The target is a DUF4274 domain-containing protein from Luteibacter, possibly just one domain of it.

Target sequence, whose residues appear without a prefix: MHPDLTPDMPRSELHERLHDHNWDDGVALPQAVLDHANCDLPLALDAFWLADAYEALLGGIETTPFNAERLAFGRELAQRILAGHYPRTMTGFHPPLSRVQRYTFAKLGLPSIFLDDIPRAE

Starting antibody Fv, numbered sequentially along its heavy (H:) and light (L:) chains: VH: QVHLEESGGGLVKPGGSLRLSCVASGFTFSDHYMSWIRQAPGKGLEWLSYIDRSSDSTSNADSMKGRFTISRDNARSSLYLQVHSLRVEDTAVYYCARGSPLGLLALGRLSHWGQGTLVTVSS VL: QSALTQPPSASGTPGQRVTISCSGSSSNVEHFQIHWYQQLPGTAPKLLIYSNDDRPSGVPDRFSGSRSGTSASLAISGLRSEDEADYYCAAYDFLDDVTVFGTGTKVTVL

Computed backbone of the complex, before any changes:
């Protein structure tokens, strides 16, 4: 387990650690969050957008030594999400996209699971 | 006004090679992904390969790996398929098709097709 | 590489509605756009429906598409004799980075 995480860490704290993460430090902490038993679909989708993982699906970006680790992380994350690995919960998720960005990604064919809101329980 | 015309088919013996060509007109060729598809007599459609706008990324069906090479010449608005080690089961009509300008995830959107060129592999 | 599953045939009389299913998986049909092709006898395929339910210019609105889960459907309403053709679905498959066609459906107008 990553030294900054505990086996019983609540989802809310996993969320805080993910959002405080400096991506210049690599993907080890985000990967540990995504492997954690309390990681849910909203948190996985959060990581997808924080990592710009859509680049791994759209193609047209050259892989370099500087982006190879993040692109590989993003592709595996997308595969897990599309395969239904993560449970849906009442937490909710709103993708960090404008209406124009959402339309553009949809037109490019990005799957709707990455674009749609997950409603919170009310 | 979009037109695609395949050529280079014909009768060839097993083990032979062919170079199929597709000449495009009526659109900006360099803006589009391009694909090759084949159809054996009486059979369904089989996607073979695509090539991106700048030839930086290609993909081939597993059955074609090691024997087929897709390429393009944007200056001549032409798409090519080099086929080696031909087999009887490669007998088919070969189509070129214009892909979307929108990228990889729209790859299966083939807006225009040529009329095809027949490849017959027989002793 | 697997094909998307379609019924081998479908039929109707003029004016009827015919539907054609296209069954895939979570790596293709469930999450990625579905396109449909019409192939009239002796001709090259023609794009009929793209992006699940959009029609190219010149395709009449009696052709429509839909998707639910791992299955997609093409509907032909007001069936006409000129609709007698083979129909293929297609989708991108993200596991194999390929385009996958359906097995094809021959529509016969009785």
């Amino acid at each position: 387990m990553h030294p900054d995480l505990t086996p019983d860490m609540p989802r809310s704290e996993l969320h805080e650690r993910l959002h405080d993460h400096n991506w210049d430090d690599g993907v080890a902490l985000p990967q540990a969050v995504l492997d954690h038993a309390n990681c849910d679909l909203p948190l996985a989708l959060d990581a997808f957008w924080l990592a710009d993982a859509y680049e791994a699906l759209l193609g047209g970006i050259e892989t370099t030594p500087f982006n190879a680790e993040r692109l590989a992380f993003g592709r595996e994350l997308a595969q897990r999400i599309l395969a239904g690995h993560y449970p849906r919960t009442m937490t909710g998720f709103h993708p960090p996209l404008s209406r124009v960005q959402r339309y553009t990604f949809a037109k490019l064919g990005l799957p709707s699971i990455f674009l749609d809101d997950i409603p919170r329980a009310e | 006004q979009v037109h695609l015309e395949e050529s280079g088919g014909g009768l060839v013996k097993p083990g032979g090679s062919l170079r199929l060509s597709c000449v495009a007109s009526g659109f900006t060729f360099s803006d589009h992904y391009m694909s090759w598809i084949r159809q054996a007599p009486g059979k369904g459609l089989e996607w073979l390969s695509y090539i991106d706008r700048s030839s930086d990324s290609t993909s081939n069906a597993d059955s074609m790996k090691g024997r087929f090479t897709i390429s393009r010449d944007n200056a001549r608005s032409s798409l090519y398929l080099q086929v080696h080690s031909l087999r009887v089961e490669d007998t088919a009509v070969y189509y070129c098709a214009r892909g979307s300008p929108l990228g990889l995830l729209a790859l299966g959107r083939l807006s225009h097709w040529g009329q095809g060129t027949l490849v017959t592999v027989s002793s | 590489q697997s094909a998307l599953t379609q019924p081998p045939s479908a039929s109707g009389t003029p004016g009827q509605r015919v539907t054609i299913s296209c069954s895939g998986s979570s790596s293709n049909v469930e999450h990625f756009q579905i396109h449909w092709y019409q192939q009239l006898p002796g001709t090259a395929p023609k794009l009929l429906i793209y992006s699940n339910d959009d029609r190219p210019s010149g395709v009449p609105d009696r052709f429509s598409g839909s998707r639910s889960g791992t299955s997609a459907s093409l509907a032909i309403s007001g069936l006409r004799s000129e609709d007698e053709a083979d129909y293929y679905c297609a989708a991108y498959d993200f596991l194999d980075d390929v385009t996958v066609f359906g097995t094809g459906t021959k529509v016969t107008v009785l």

Nothing here was measured: the structures and outcomes are all computer predictions.

## H:Leu102Val + H:Leu105Met

Is H:Leu102Val + H:Leu105Met predicted to bind more poorly than the starting design? Yes, far more poorly. In CDR-H3, H:Leu102 rests against Lys107, while the shorter valine only grazes Leu108. Methionine keeps the contacts of H:Leu105 with Leu57, Leu58, Gly109 and Leu110 and adds Pro111, and H:Leu104 gains a backbone hydrogen bond to Leu58. Lost reach at H:102 may outweigh those gains, but neither mutation is tested alone.

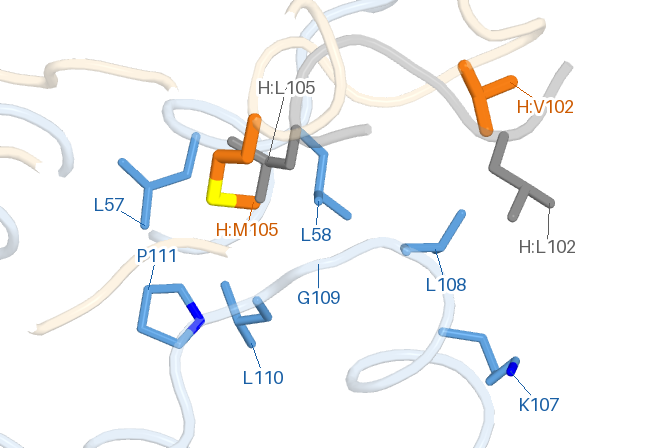
H:Leu102Val + H:Leu105Met beside Leu57, Leu58 and Lys107 through Pro111, with old side chains gray, new ones orange and target residues blue. Each close-up shows one of several predicted models, with close polar atoms joined by dashes; the text goes by what most predictions agree on, which may be fewer bonds.

## H:Leu104Arg + L:Phe32Val

Should H:Leu104Arg + L:Phe32Val count as a downgrade? Yes, a large one in the prediction, which finds no reliable binding position. Originally, H:Leu104 lies against Leu58, and L:Phe32 in CDR-L1 covers Leu82 and Pro111. One mutation adds charge at a greasy contact and the other removes a broad ring, so this variant alone cannot assign blame.

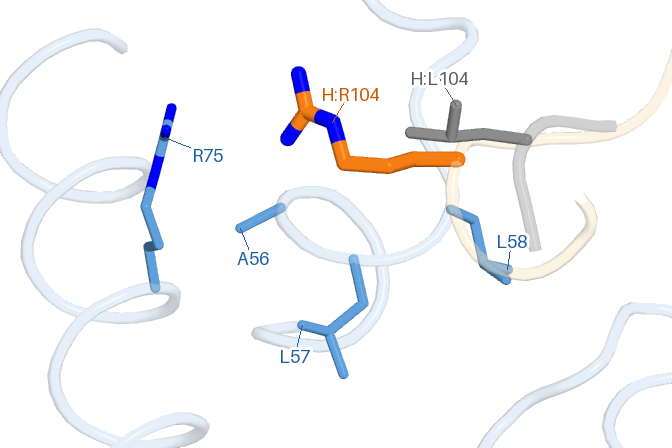
H:Leu104Arg with Ala56, Leu57, Leu58 and Arg75.

## L:Gln33Asn + L:Phe94His

Does L:Gln33Asn + L:Phe94His help, hurt or do neither? It is predicted to hurt badly, leaving the pose uncertain. L:Gln33 in CDR-L1 only brushes Ala106, Lys107 and Gly109. L:Phe94 in CDR-L3 does more, leaning on Gln79 and Leu82 while its backbone hydrogen-bonds to Arg75. A smaller, more polar histidine may suit Leu82 poorly, though the asparagine could also contribute.

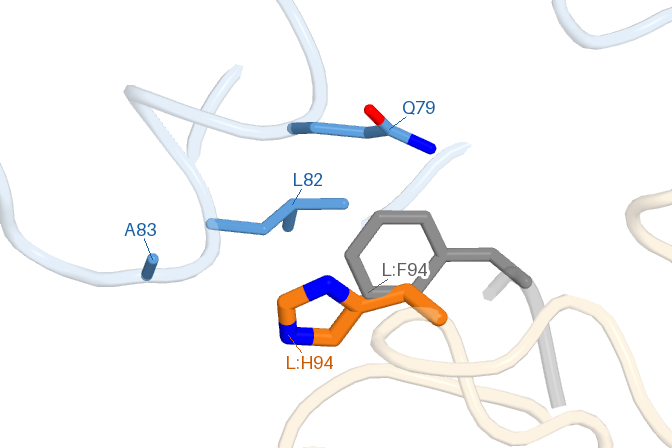
L:Phe94His with Gln79, Leu82 and Ala83.

## H:Tyr33Phe

Is H:Tyr33Phe beneficial, detrimental or neutral? It is predicted to be neutral. Neither ring makes steady contact with the target from this CDR-H1 position, which probably explains why the hydroxyl is dispensable. The starting design remains the current lead.

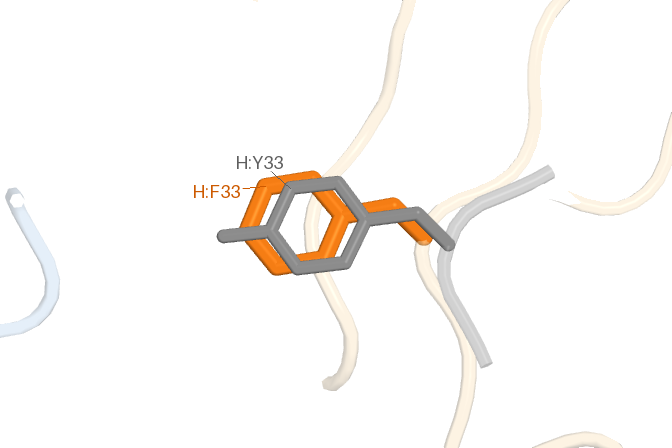
H:Tyr33Phe, with no target residue near enough to show.

## H:Leu104Ile

Does H:Leu104Ile make a poorer binder than the current lead? No, the model rates them about equally. Leucine's packing against Leu58 gives way to glancing contacts with Leu57, Leu58 and Gly59. Leucine's exact shape seems unnecessary here, but isoleucine offers no gain and is not kept.

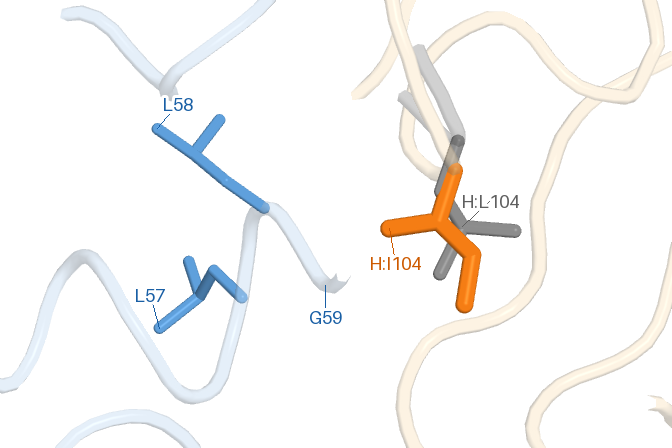
H:Leu104Ile with Leu57, Leu58 and Gly59.

## H:Ala106Met + L:His31Met

Would H:Ala106Met + L:His31Met be a step down? Yes, a steep predicted one, with no dependable pose. H:Ala106 in CDR-H3 has no steady target contact to lose. L:His31 in CDR-L1 sits against Leu82 and Pro111 and hydrogen-bonds to the Leu82 backbone. Methionine's side chain cannot donate that bond, a plausible cause that the paired mutations leave unproven.

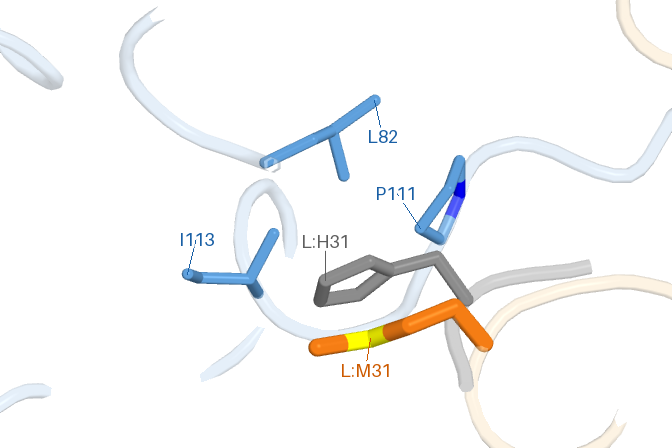
L:His31Met with Leu82, Pro111 and Ile113.

## H:Pro101Arg

Does H:Pro101Arg help, hurt or change little? It hurts, according to the model. Neither residue steadily touches the target, so contacts do not explain the result. Proline restricts the backbone and may help hold this part of CDR-H3 in shape.

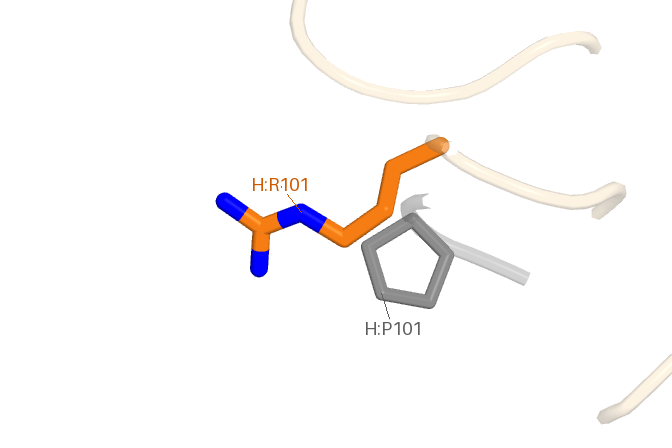
H:Pro101Arg, with no target residue within drawing range.

## L:Ser26Gly

Which describes L:Ser26Gly: beneficial, detrimental or neutral? Strongly detrimental, in the prediction. This CDR-L1 serine only skims Leu82, and glycine loses that touch, but the whole pose also shifts. The hydrogen bonds from L:His31 to Leu82 and from L:Phe94 to Arg75 disappear.

A new backbone bond between H:Leu105 and Leu57 does not compensate, nor does new packing of L:Gln33 on Gly109 and L:Leu95 on Leu82. Glycine's flexibility may unsettle the loop.

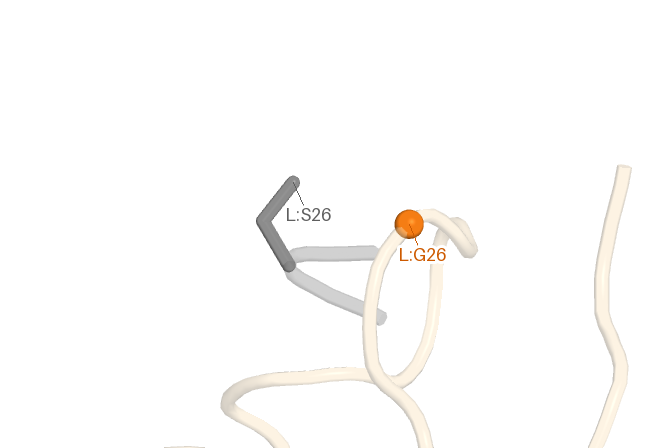
L:Ser26Gly, with the old binder laid onto the new pose and no target residue close enough to draw.

## H:Leu104Arg

Is H:Leu104Arg on its own a poorer binder? No, it is predicted to be a better one, and it becomes the current lead. Arginine trades packing on Leu58 for a hydrogen bond to the Ala56 backbone. That bond apparently outweighs the nearby positive charge of Arg75. The result also points to L:Phe32Val as the trouble in the earlier pair.

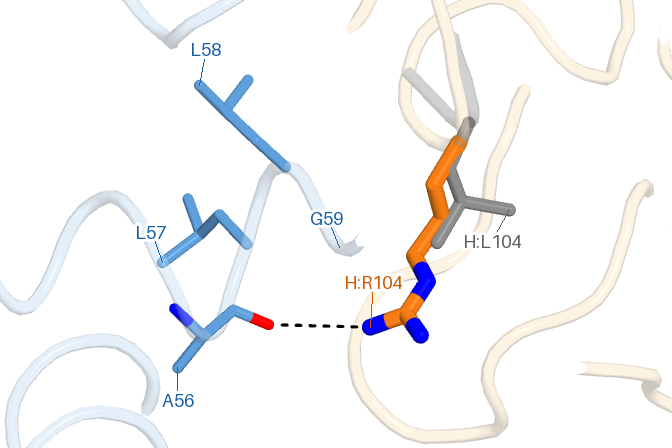
H:Leu104Arg with Ala56, Leu57, Leu58 and Gly59.

## L:Phe32Lys

Is L:Phe32Lys a downgrade from the current lead? Yes, the model sees a severe one and cannot place the antibody reliably. Phenylalanine offers Leu82 and Pro111 a flat, nonpolar face, whereas lysine is flexible and charged. Together with the valine result, this suggests that the patch needs both bulk and hydrophobicity.

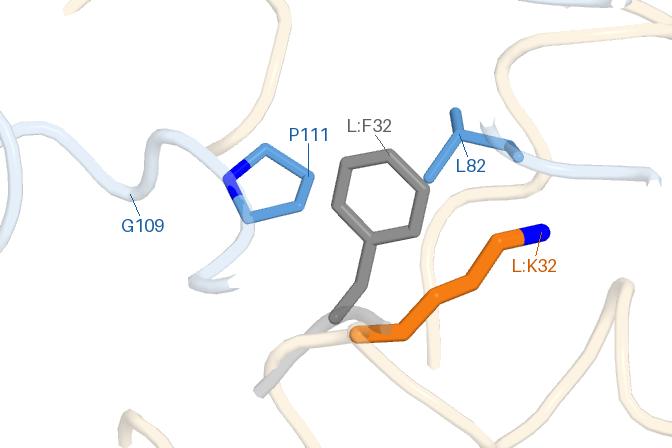
L:Phe32Lys with Leu82, Gly109 and Pro111.

## L:Asp96Ala

Does L:Asp96Ala help, hurt or leave things level? Predicted binding stays about level. This CDR-L3 position has no steady target contact with either side chain, so its negative charge seems to matter little. The current lead keeps its aspartate.

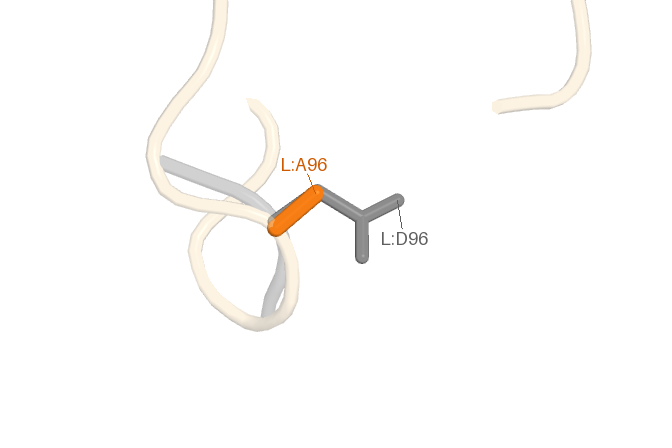
L:Asp96Ala, with no target residue close enough to appear.

## H:Leu105Thr + L:Ser26Thr

Is H:Leu105Thr + L:Ser26Thr beneficial, detrimental or neutral? The prediction is strongly detrimental. H:Leu105 spans Leu57, Leu58, Gly109 and Leu110, but the smaller, polar threonine keeps only Leu57, adding a backbone hydrogen bond to it. L:Thr26 loses serine's light touch on Leu82 and Ala83.

Elsewhere, L:Phe94 loses its bond to Arg75 and L:Leu95 its packing on Gln79. Reduced hydrophobic coverage is a likely contributor, though the two mutations cannot be separated.

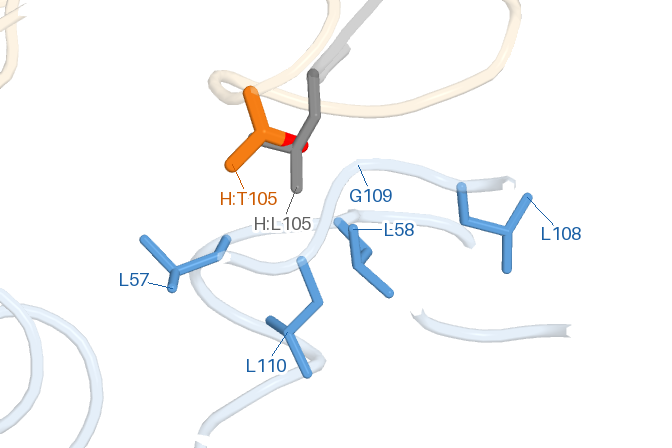
H:Leu105Thr with Leu57, Leu58, Leu108, Gly109 and Leu110.

## L:Gln33His + L:Asp97Trp

Does L:Gln33His + L:Asp97Trp bind more poorly than the current lead? Yes, much more poorly in the model. Histidine brushes Ala106, Lys107 and Gly109 just as glutamine does. In CDR-L3, L:Asp97 hardly reaches Arg75, while tryptophan presses against both Arg75 and Leu57.

However, the L:Phe94 bond to Arg75 goes, along with the packing of L:Leu95 on Gln79 and H:Leu105 on Gly109. The big ring may gain its contacts at its neighbors' expense.

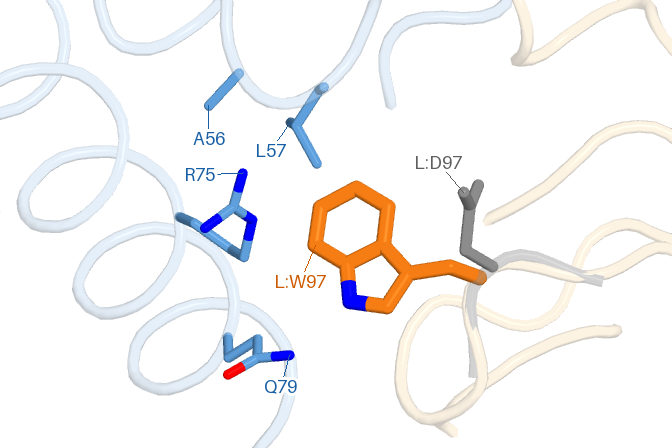
L:Asp97Trp with Ala56, Leu57, Arg75 and Gln79.

## H:Ala106Leu

Should H:Ala106Leu be considered a downgrade? No, it is a predicted upgrade and becomes the current lead. Alanine only just reaches Leu108 in the preceding lead, while leucine settles against it, plausibly burying more nonpolar surface. H:Arg104 also gains a hydrogen bond to the Leu57 backbone. Since H:106 has room for a larger residue, L:His31Met looks the likelier culprit in the earlier methionine pair.

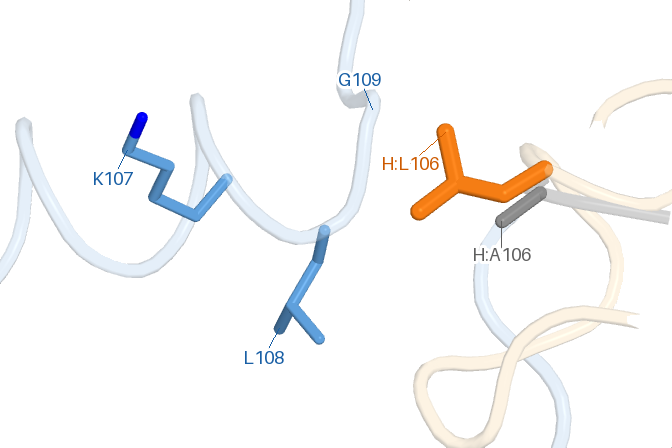
H:Ala106Leu with Lys107, Leu108 and Gly109.

## L:Asp97Trp

Does L:Asp97Trp alone help, hurt or do neither? It is predicted to hurt greatly. Aspartate has no steady contact in the current lead, and tryptophan again lies against Arg75. L:Phe94 loses both its hydrogen bond and its packing with that arginine, and even relief of the charge proximity between H:Arg104 and Arg75 brings no rescue. Tryptophan is enough to cause the damage, probably by competing with L:Phe94 for Arg75.

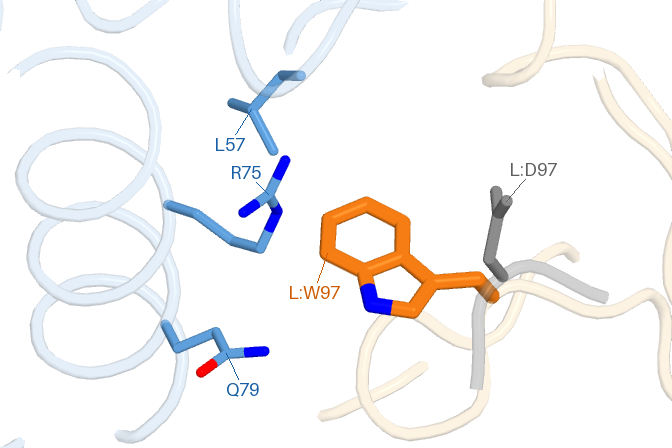
L:Asp97Trp with Leu57, Arg75 and Gln79.

## H:Arg104Pro + L:Ser26Tyr

Is H:Arg104Pro + L:Ser26Tyr beneficial, detrimental or neutral? Beneficial, the model says, and both mutations enter the current lead. Proline gives up arginine's hydrogen bonds to the Ala56 and Leu57 backbones, but restores packing on Leu58 and removes the positive charge near Arg75. Tyrosine turns serine's faint touch on Leu82 and Ala83 into real packing. A stiffer CDR-H3 and wider coverage of the target helix could both help, and neither can take sole credit.

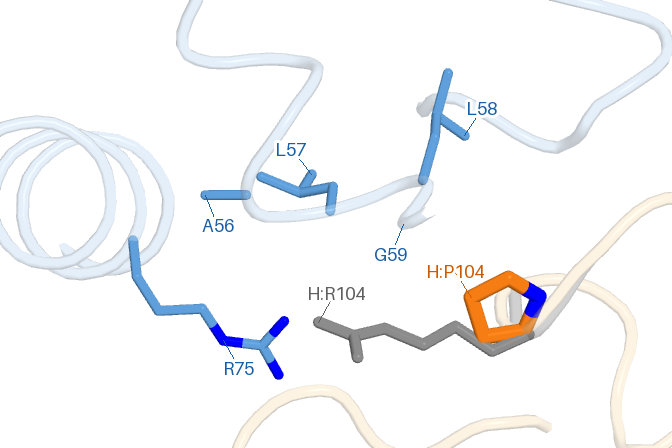
H:Arg104Pro with Ala56, Leu57, Leu58, Gly59 and Arg75.

## L:Tyr26Leu + L:Asp97Ser

Is L:Tyr26Leu + L:Asp97Ser a poorer binder than the current lead? Yes, it is predicted to be far poorer. Leucine keeps tyrosine's contact with Ala83 but loses Leu82. Serine grazes Arg75 much as aspartate does, though without the complementary charge. The missing ring is the more visible loss, but either mutation could matter.

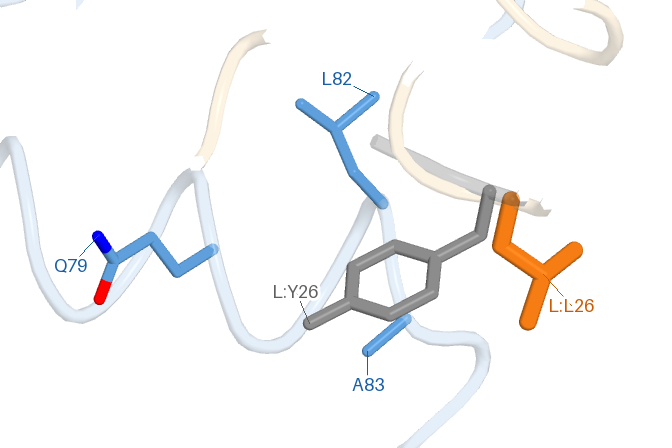
L:Tyr26Leu with Gln79, Leu82 and Ala83.

## What this target wants

The best design overall carries H:Leu104Pro + H:Ala106Leu + L:Ser26Tyr. It has a confidently modelled interface and is predicted to bind far better than the starting design.

Its sequence: VH: QVHLEESGGGLVKPGGSLRLSCVASGFTFSDHYMSWIRQAPGKGLEWLSYIDRSSDSTSNADSMKGRFTISRDNARSSLYLQVHSLRVEDTAVYYCARGSPLGPLLLGRLSHWGQGTLVTVSS VL: QSALTQPPSASGTPGQRVTISCSGSYSNVEHFQIHWYQQLPGTAPKLLIYSNDDRPSGVPDRFSGSRSGTSASLAISGLRSEDEADYYCAAYDFLDDVTVFGTGTKVTVL

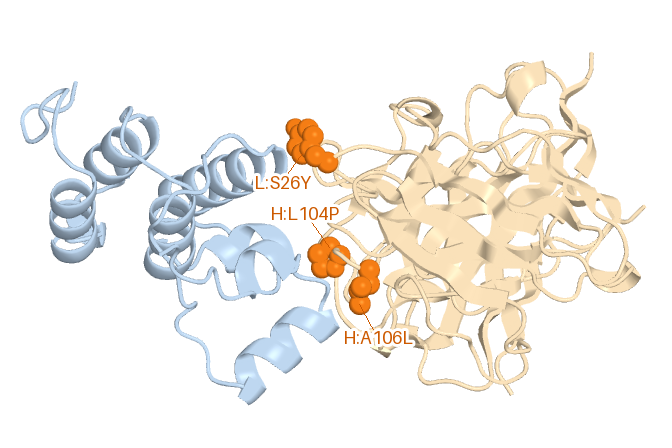
The whole final complex, with the target pale blue, the binder pale orange and side chains that differ from the start as orange spheres.

In CDR-H3, the predictions favor nonpolar coverage: H:Leu102 on Lys107 and Leu108, H:Leu105 across Leu57, Leu58, Gly109 and Leu110, and H:Leu106 on Leu108. H:104 is more permissive, accepting either packing on Leu58 or hydrogen bonds to the nearby target backbone.

In the light chain, they favor rings around the helical Leu82. L:Tyr26 covers it together with Ala83, and L:Phe32 together with Pro111. L:His31 hydrogen-bonds to its backbone while also reaching Pro111 and Ile113. L:Phe94 spans Leu57, Arg75, Ala78, Gln79 and Leu82, with L:Leu95 beside it on Gln79. Arg75 hydrogen-bonds to L:Tyr92 and to the L:Phe94 backbone, and the latter bond is missing from several poor variants.

The predictions argue against lysine or valine at L:32, tryptophan at L:97, glycine at L:26 and arginine in place of H:Pro101. Shrinking H:Leu102 or H:Leu105 and replacing L:His31 or L:Phe94 also look risky, on evidence from paired mutations only. Above all, they favor added contacts that leave the existing ones at Leu82 and Arg75 intact.